The nanobody covers a patch of its target made of a short strand, the loop that follows it and one face of a helix, with an arginine on either flank. The target is a 2Fe-2S ferredoxin-type domain-containing protein from Actinomycetes, and the sequence may be just one domain of it. Every structure and outcome here is computed, and nothing about binding has been measured.

Target sequence: MPRFRLRRPEPAPAASSEGRFEVELRRSGRTVAVPPGVTVLDAIRARGVEIESMCRSGICGSCQTRVLAGRVEHRDGFLTEEERERFMTPCVSRAPAGERIVLDL

Starting nanobody: QVQLVESGGGLVQAGGSLRLSCAASGSISDFDFMGWYRQAPGKQRELVAAILSNGIIIYADSVKGRFTLSRDNAKNTVYLQMNSLKPEDTAVYYCNVDVDEEYWGQGTQVTVSS

Co-folded model of the target and the binder:
Amino acid sequence: MPRFRLRRPEPAPAASSEGRFEVELRRSGRTVAVPPGVTVLDAIRARGVEIESMCRSGICGSCQTRVLAGRVEHRDGFLTEEERERFMTPCVSRAPAGERIVLDL
Amino acid sequence: QVQLVESGGGLVQAGGSLRLSCAASGSISDFDFMGWYRQAPGKQRELVAAILSNGIIIYADSVKGRFTLSRDNAKNTVYLQMNSLKPEDTAVYYCNVDVDEEYWGQGTQVTVSS
Repeated sequence: MPRFRLRRPEPAPAASSEGRFEVELRRSGRTVAVPPGVTVLDAIRARGVEIESMCRSGICGSCQTRVLAGRVEHRDGFLTEEERERFMTPCVSRAPAGERIVLDL
Repeated sequence: QVQLVESGGGLVQAGGSLRLSCAASGSISDFDFMGWYRQAPGKQRELVAAILSNGIIIYADSVKGRFTLSRDNAKNTVYLQMNSLKPEDTAVYYCNVDVDEEYWGQGTQVTVSS
């Protein structure tokens, strides 16, 4: 059976992040739940943890945050592939359902 | 432990309104979010609206302007006012609260007929 079908291309990777995951904030010592439909940025800020920079133009390279552990599904347009090994953008990027990522916050 | 009780669902004609209630047993003081998800047959459960611990309310794009989430601080109750209902709003609506762990209500059916 062929593994490729031209009639139904694979969806974009961004669609795979539709579940609840957890974010551990290493410096704050808090774990925050991020439900579907809520950004990591909003979930973190709702708990009083500040991210030093905020995108004012709708694209936030300045919100990039160091990832200490866990898998990230990157949805940004700013980080290079090398940077994505160590950083994520909480304003748009997520983790797979059930994942626990650790941020240097 | 937290238990959630949804109410207010039912059958309504398109263009009509319903108000859903979700009452939590006990006191909820330190939550990550409280809100509503819905699931139509054959579809994935999706966010409708949620209130975060800092009071910010998030709505799905499909319901913005038609649905309003509110909270009664004194009663540990969150409400979803649903106006201008459409047949595509037909689903089971689930209350969801995340405090120290995730809690779900049993769901309430909303059916919107044309």

Numbering is sequential along each chain, with no antibody scheme. In the starting model, the binder's CDR1 lies against target V32, A33, P35 and R47. CDR2 covers target V38 and the helix at D42, A46 and R47, the framework meets target P36 and G37, and CDR3 reaches target R20. Each trial makes replacements in the binder and is compared with the baseline, the best design up to that point.

## Trial 1: E102S

E102S in CDR3 gives a predicted gain. The glutamate rests against target R20 and forms a salt bridge with it, whereas serine only grazes it. The contacts don't explain why giving this up helps, though binder D98 also pairs with R20 and may make another acid unnecessary. S102 joins the baseline.

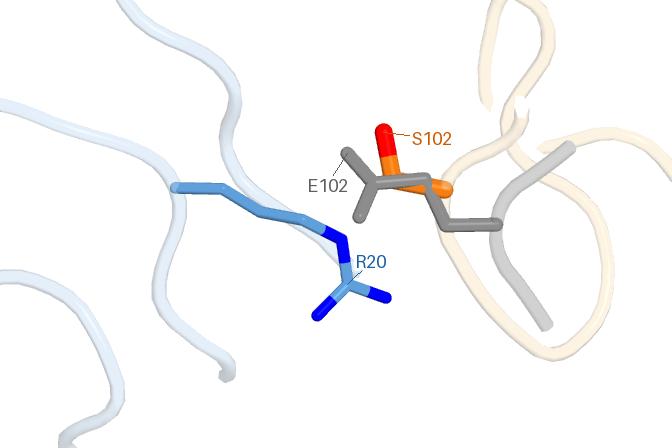
E102S beside target R20, with the old side chain in gray, the new one in orange and target residues in blue. These views use one predicted model apiece and draw its polar contacts as dashes; the description keeps to bonds found in a majority of the models.

## Trial 2: D100G

D100G, also in CDR3, outperforms the baseline in silico. The aspartate has no lasting contact with the target, while glycine hydrogen bonds to target R20 through its backbone. Glycine's flexibility plausibly lets the loop turn toward the arginine. Binder I58 loses touch with target V38, but G100 is carried forward.

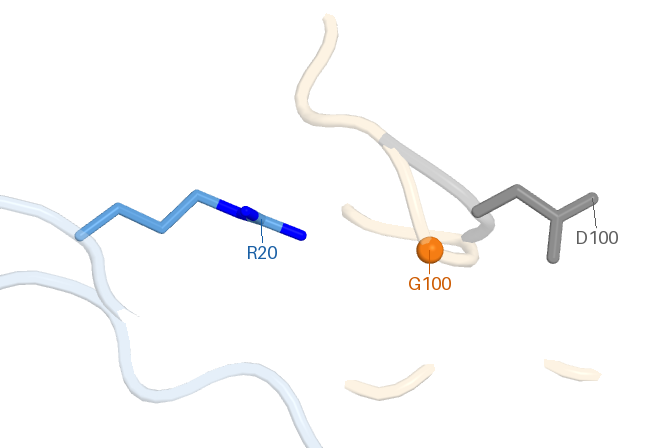
D100G with target R20.

## Trial 3: F33Y and I56L

Pairing F33Y in CDR1 with I56L in CDR2 brings a predicted gain. The phenylalanine sits against target P35 and V38, and tyrosine lies over A33 and P35 instead. L56 reaches target D42, where isoleucine had no stable contact, and binder L52 and I58 regain target V38. Fuller coverage of this largely nonpolar patch may be the reason, but neither replacement can be credited alone. Both enter the baseline.

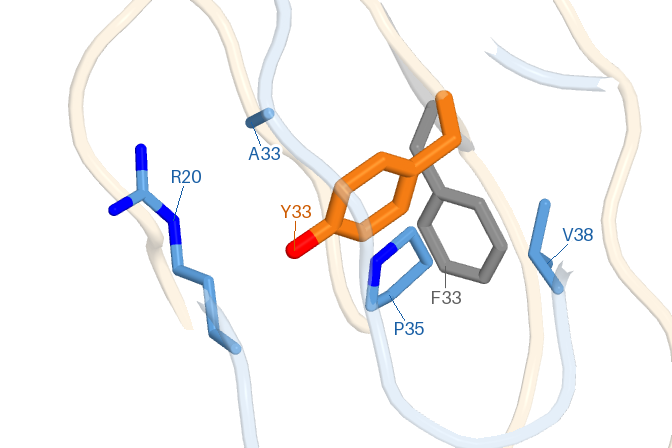
F33Y among target R20, A33, P35 and V38.

## Trial 4: Y33L and S102F

Y33L with S102F produces a large predicted loss. Leucine keeps target P35 but gives up A33, and F102 spreads across target R20, P35 and P36, which serine did not. The pose shifts: binder D30 loses its backbone hydrogen bond to target R47, and binder D32 loses target V32 and its bond to the A33 backbone. Either replacement could be responsible, and neither is kept.

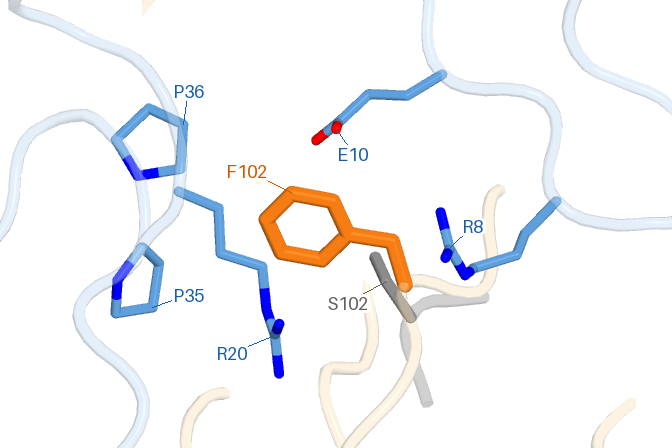
S102F near target R8, E10, R20, P35 and P36, with the old binder laid onto the new pose.

## Trial 5: D30Q

In silico, the CDR1 replacement D30Q underperforms. The aspartate holds target R47 by a salt bridge and a backbone hydrogen bond, while neutral glutamine makes no sustained contact. Binder F31 also loses its backbone bond to R47, and binder D32 slips off target V32. The charge pairing seems to steady the neighboring loop, and D30 stays.

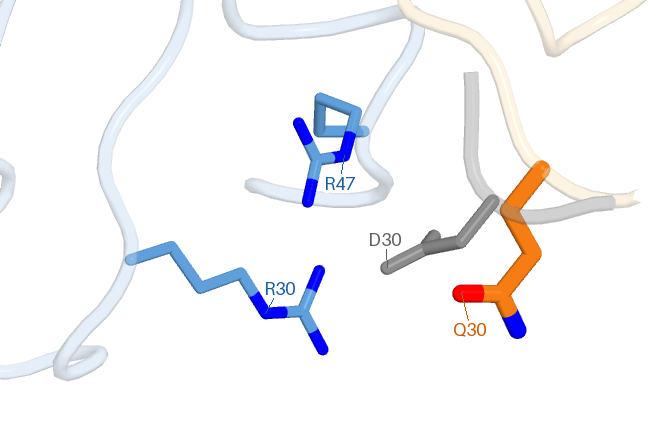
D30Q with target R30 and R47.

## Trial 6: D30Y

D30Y comes out as a predicted loss. An aromatic ring can stack against arginine, but this tyrosine never settles on target R47 or anywhere else. The same contacts of binder F31 and D32 disappear as with glutamine. Such different side chains sharing a result points to the missing carboxylate, so the baseline is unchanged.

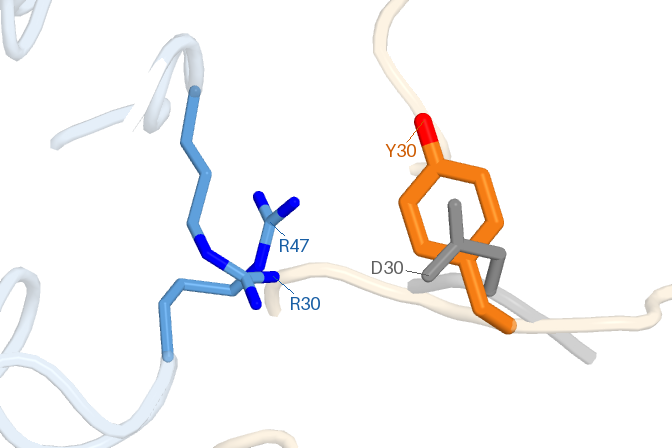
D30Y alongside target R30 and R47.

## Trial 7: Y33R

Y33R underperforms the baseline by a wide margin in silico. Tyrosine covers target A33 and P35, but the arginine variant cannot be placed reliably, so there are no new contacts to read. A flexible, charged side chain is probably a poor substitute for a ring on this nonpolar spot. Y33 is retained.

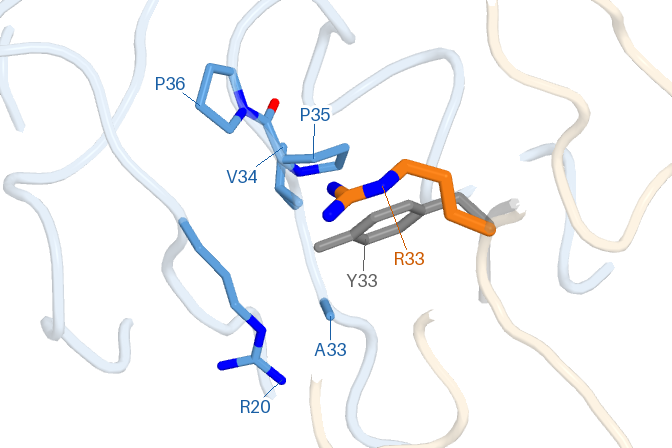
Y33R near target R20, A33, V34, P35 and P36, with the variant laid onto the earlier design's pose.

## Trial 8: N54L

The predicted loss from N54L in CDR2 is large. Asparagine touches target A46, and leucine adds a backbone-to-backbone hydrogen bond there and contact with R47. Meanwhile, binder D30 loses its backbone bond to R47 and binder L52 loses target V38. A hydrophobic group at the helix end may disturb the way CDR1 meets the arginine. The replacement is dropped.

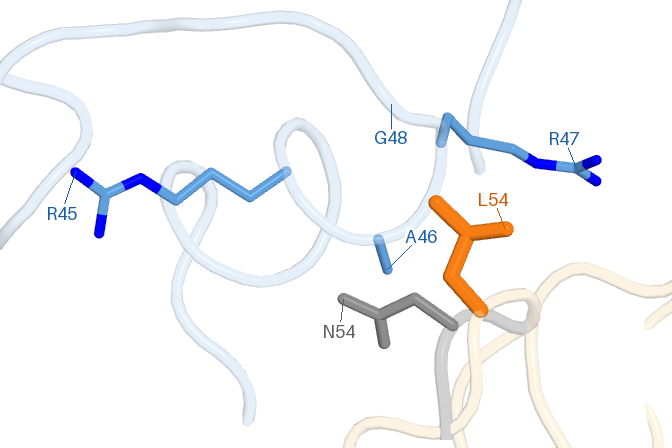
N54L next to target R45, A46, R47 and G48.

## Trial 9: F31L

F31L, in CDR1, underperforms in silico. With phenylalanine, the backbone here hydrogen bonds to target R47, whereas leucine only brushes that residue, and binder D32 loses target V32. Since the lost bond belongs to the backbone, the ring may act indirectly by holding the loop in shape. F31 remains.

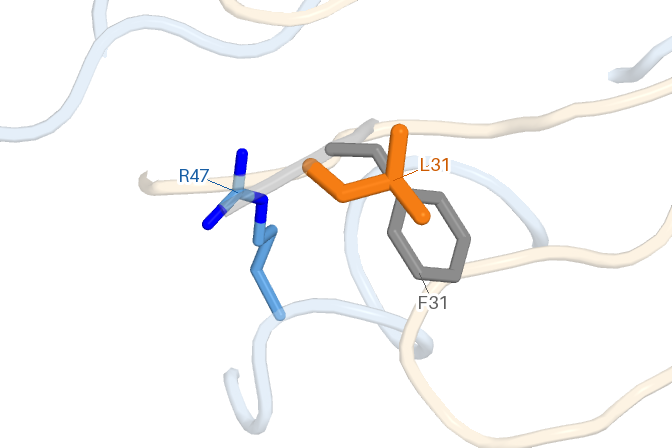
F31L with target R47.

## Trial 10: D32R and L52F

D32R in CDR1 and L52F in CDR2 together give a large predicted loss. Binder D32 touches target V32 and A33, bonds to the A33 backbone and forms a salt bridge with R47. Arginine keeps contact with A33 and pairs with target E22, but comes close to the like charge of R20. F52 retains target V38 and A46, trading D42 for P35 and A43.

Binder N54 and L56 gain contacts with target A46, yet D30 and F31 lose their bonds to R47. The charge reversal is a plausible cause, though it cannot be separated from the bulkier F52. Neither is adopted.

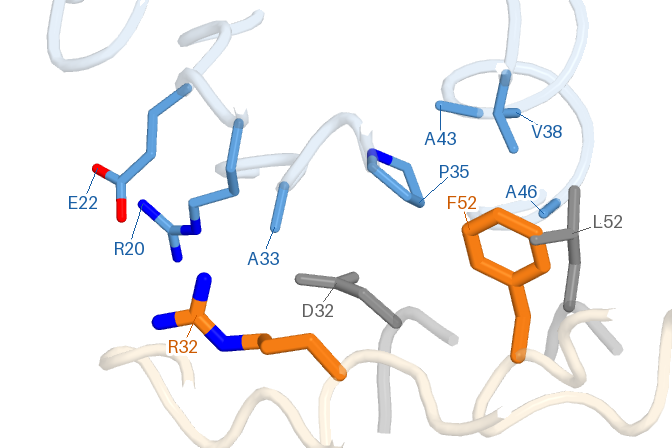
L52F and D32R among target R20, E22, A33, P35, V38, A43 and A46.

## Trial 11: S53D

With S53D in CDR2, the design heavily underperforms in silico. Serine hydrogen bonds to the backbone of target A46, and aspartate exchanges that for a salt bridge with R47. Binder D98 gains contact with target R20, but D30 and F31 lose their bonds to R47, including the D30 salt bridge. The new pairing appears to displace a better arrangement, so S53 stays.

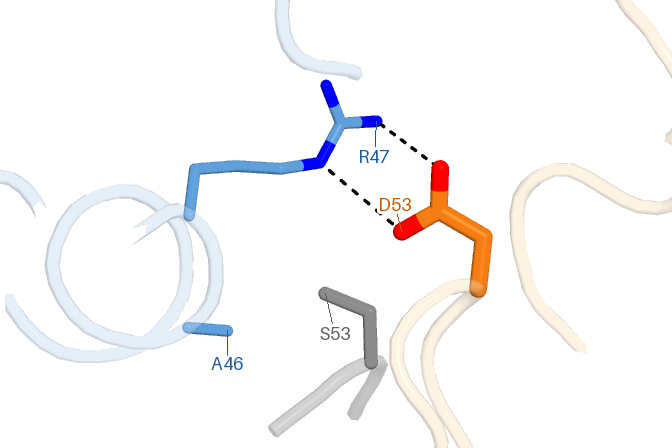
S53D beside target A46 and R47.

## Trial 12: F31V

A predicted loss follows F31V. Valine makes only glancing contact with target R47 in place of the backbone bond, and the pose moves. Binder D30 loses its own backbone bond to R47, while binder D32 and I58 leave target V32 and V38, respectively. This fits the idea that the ring supports the loop, and valine is not kept.

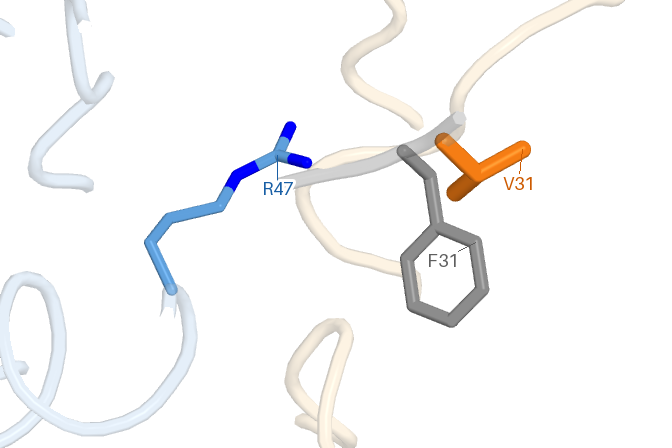
F31V near target R47.

## Trial 13: F31I

F31I underperforms the baseline in silico. The backbone bond to target R47 again dwindles to a faint touch, and that of binder D30 goes too. Binder D32 loses target V32 and its bond to the A33 backbone. Leucine, valine and isoleucine all fall short, which suggests that hydrophobicity alone is not enough here. The baseline keeps F31.

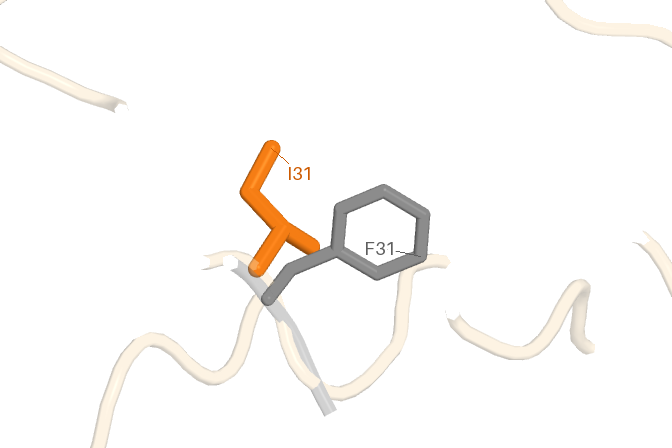
F31I with the old binder laid onto the new pose and no target residue close enough to be drawn.

## Trial 14: Y33W and D98Y

Combining Y33W with D98Y in CDR3 leads to a large predicted loss. In the baseline, Y33 covers target A33 and P35, and D98 forms a salt bridge with target R20. The variant yields no dependable pose. Tryptophan may be too big, or the lost charge pairing may matter, and this trial cannot distinguish the two. Both are discarded.

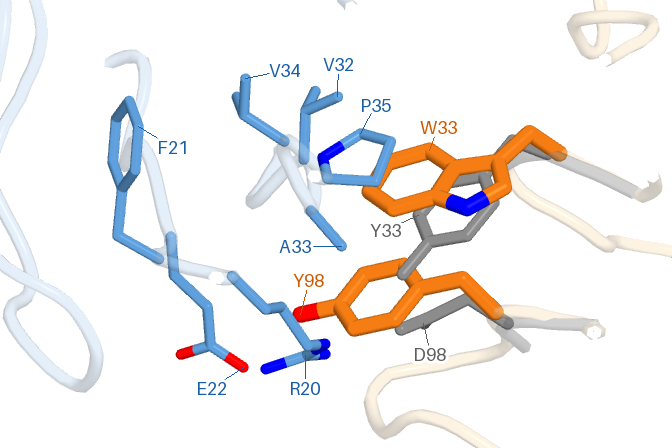
Y33W and D98Y near target R20, F21, E22, V32, A33, V34 and P35, with the variant laid onto the earlier design's pose.

## Trial 15: N54F

N54F strongly underperforms in silico. The ring extends asparagine's contact with target A46 to R47 and G48, but binder D30 and F31 lose all their bonds to R47. As with leucine, a larger nonpolar side chain seems to gain local contact at the expense of CDR1. N54 is retained.

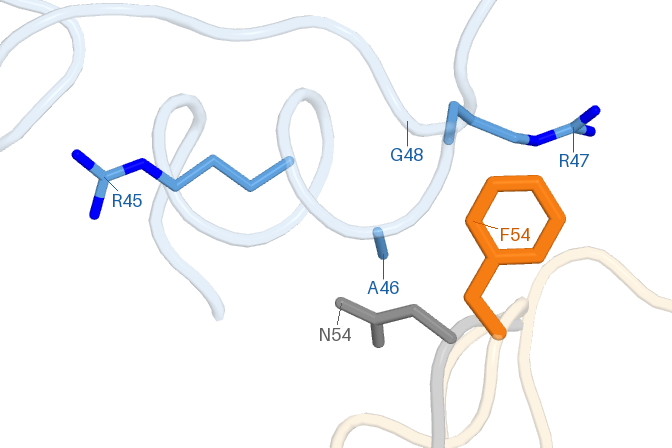
N54F against target R45, A46, R47 and G48.

## Trial 16: S53Q and S102D

S53Q together with S102D results in a predicted loss. Glutamine gives up serine's bond to the target A46 backbone and only skims A46 and R47, while D102 stays as marginal to target R20 as serine was. Binder Y33 gains target V38 and a bond to the A33 backbone, but D30 and F31 again lose their bonds to R47. The resemblance to S53D suggests position 53 is the cause, without isolating it. Neither replacement is kept.

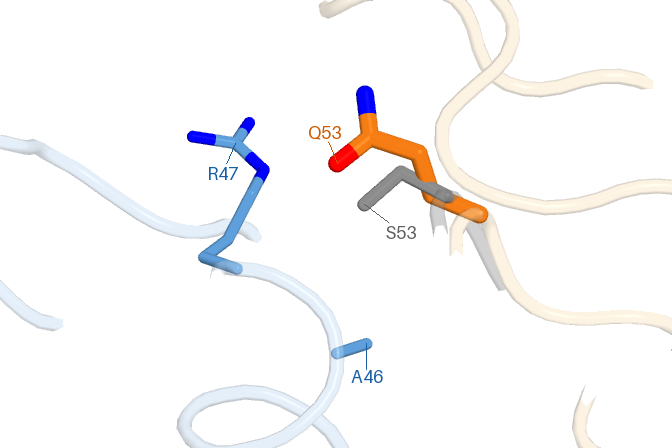
S53Q with target A46 and R47.

## The overall best design

The best design is the one from trial 3, carrying F33Y, I56L, D100G and E102S. It shows a large predicted gain over the start, and its interface is modelled with confidence.

Final nanobody: QVQLVESGGGLVQAGGSLRLSCAASGSISDFDYMGWYRQAPGKQRELVAAILSNGLIIYADSVKGRFTLSRDNAKNTVYLQMNSLKPEDTAVYYCNVDVGESYWGQGTQVTVSS

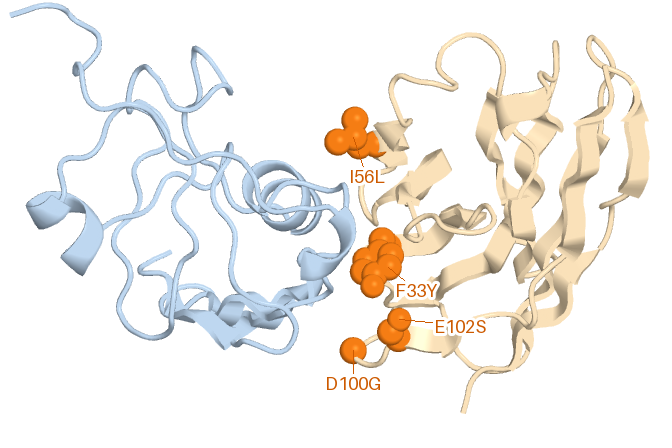
The whole final complex, with the target in pale blue, the binder in pale orange and side chains that differ from the start as orange spheres.

## What this target wants

Above all, the predictions favor keeping CDR1 arranged around target R47. That means aspartates at binder positions 30 and 32 and phenylalanine at 31, although D32 was only replaced as part of a pair. Next to them, CDR2 does best with small polar S53 and N54 against target A46.

Over target A33 and P35, the models favor a tyrosine-sized ring at binder position 33. Aliphatic L52, L56 and I58 cover target V38 and the helix, while framework Y37 and L47, never varied, meet target P36 and G37. At target R20, the favored CDR3 has an acid at 98, glycine at 100 and serine at 102.

The predictions argue against arginine at binder position 33, aliphatic side chains at 31, larger side chains at 53 and bulky hydrophobic ones at 54. Above all, avoid new contacts that cost CDR1 its bonds to target R47, since every such trade here is a predicted loss.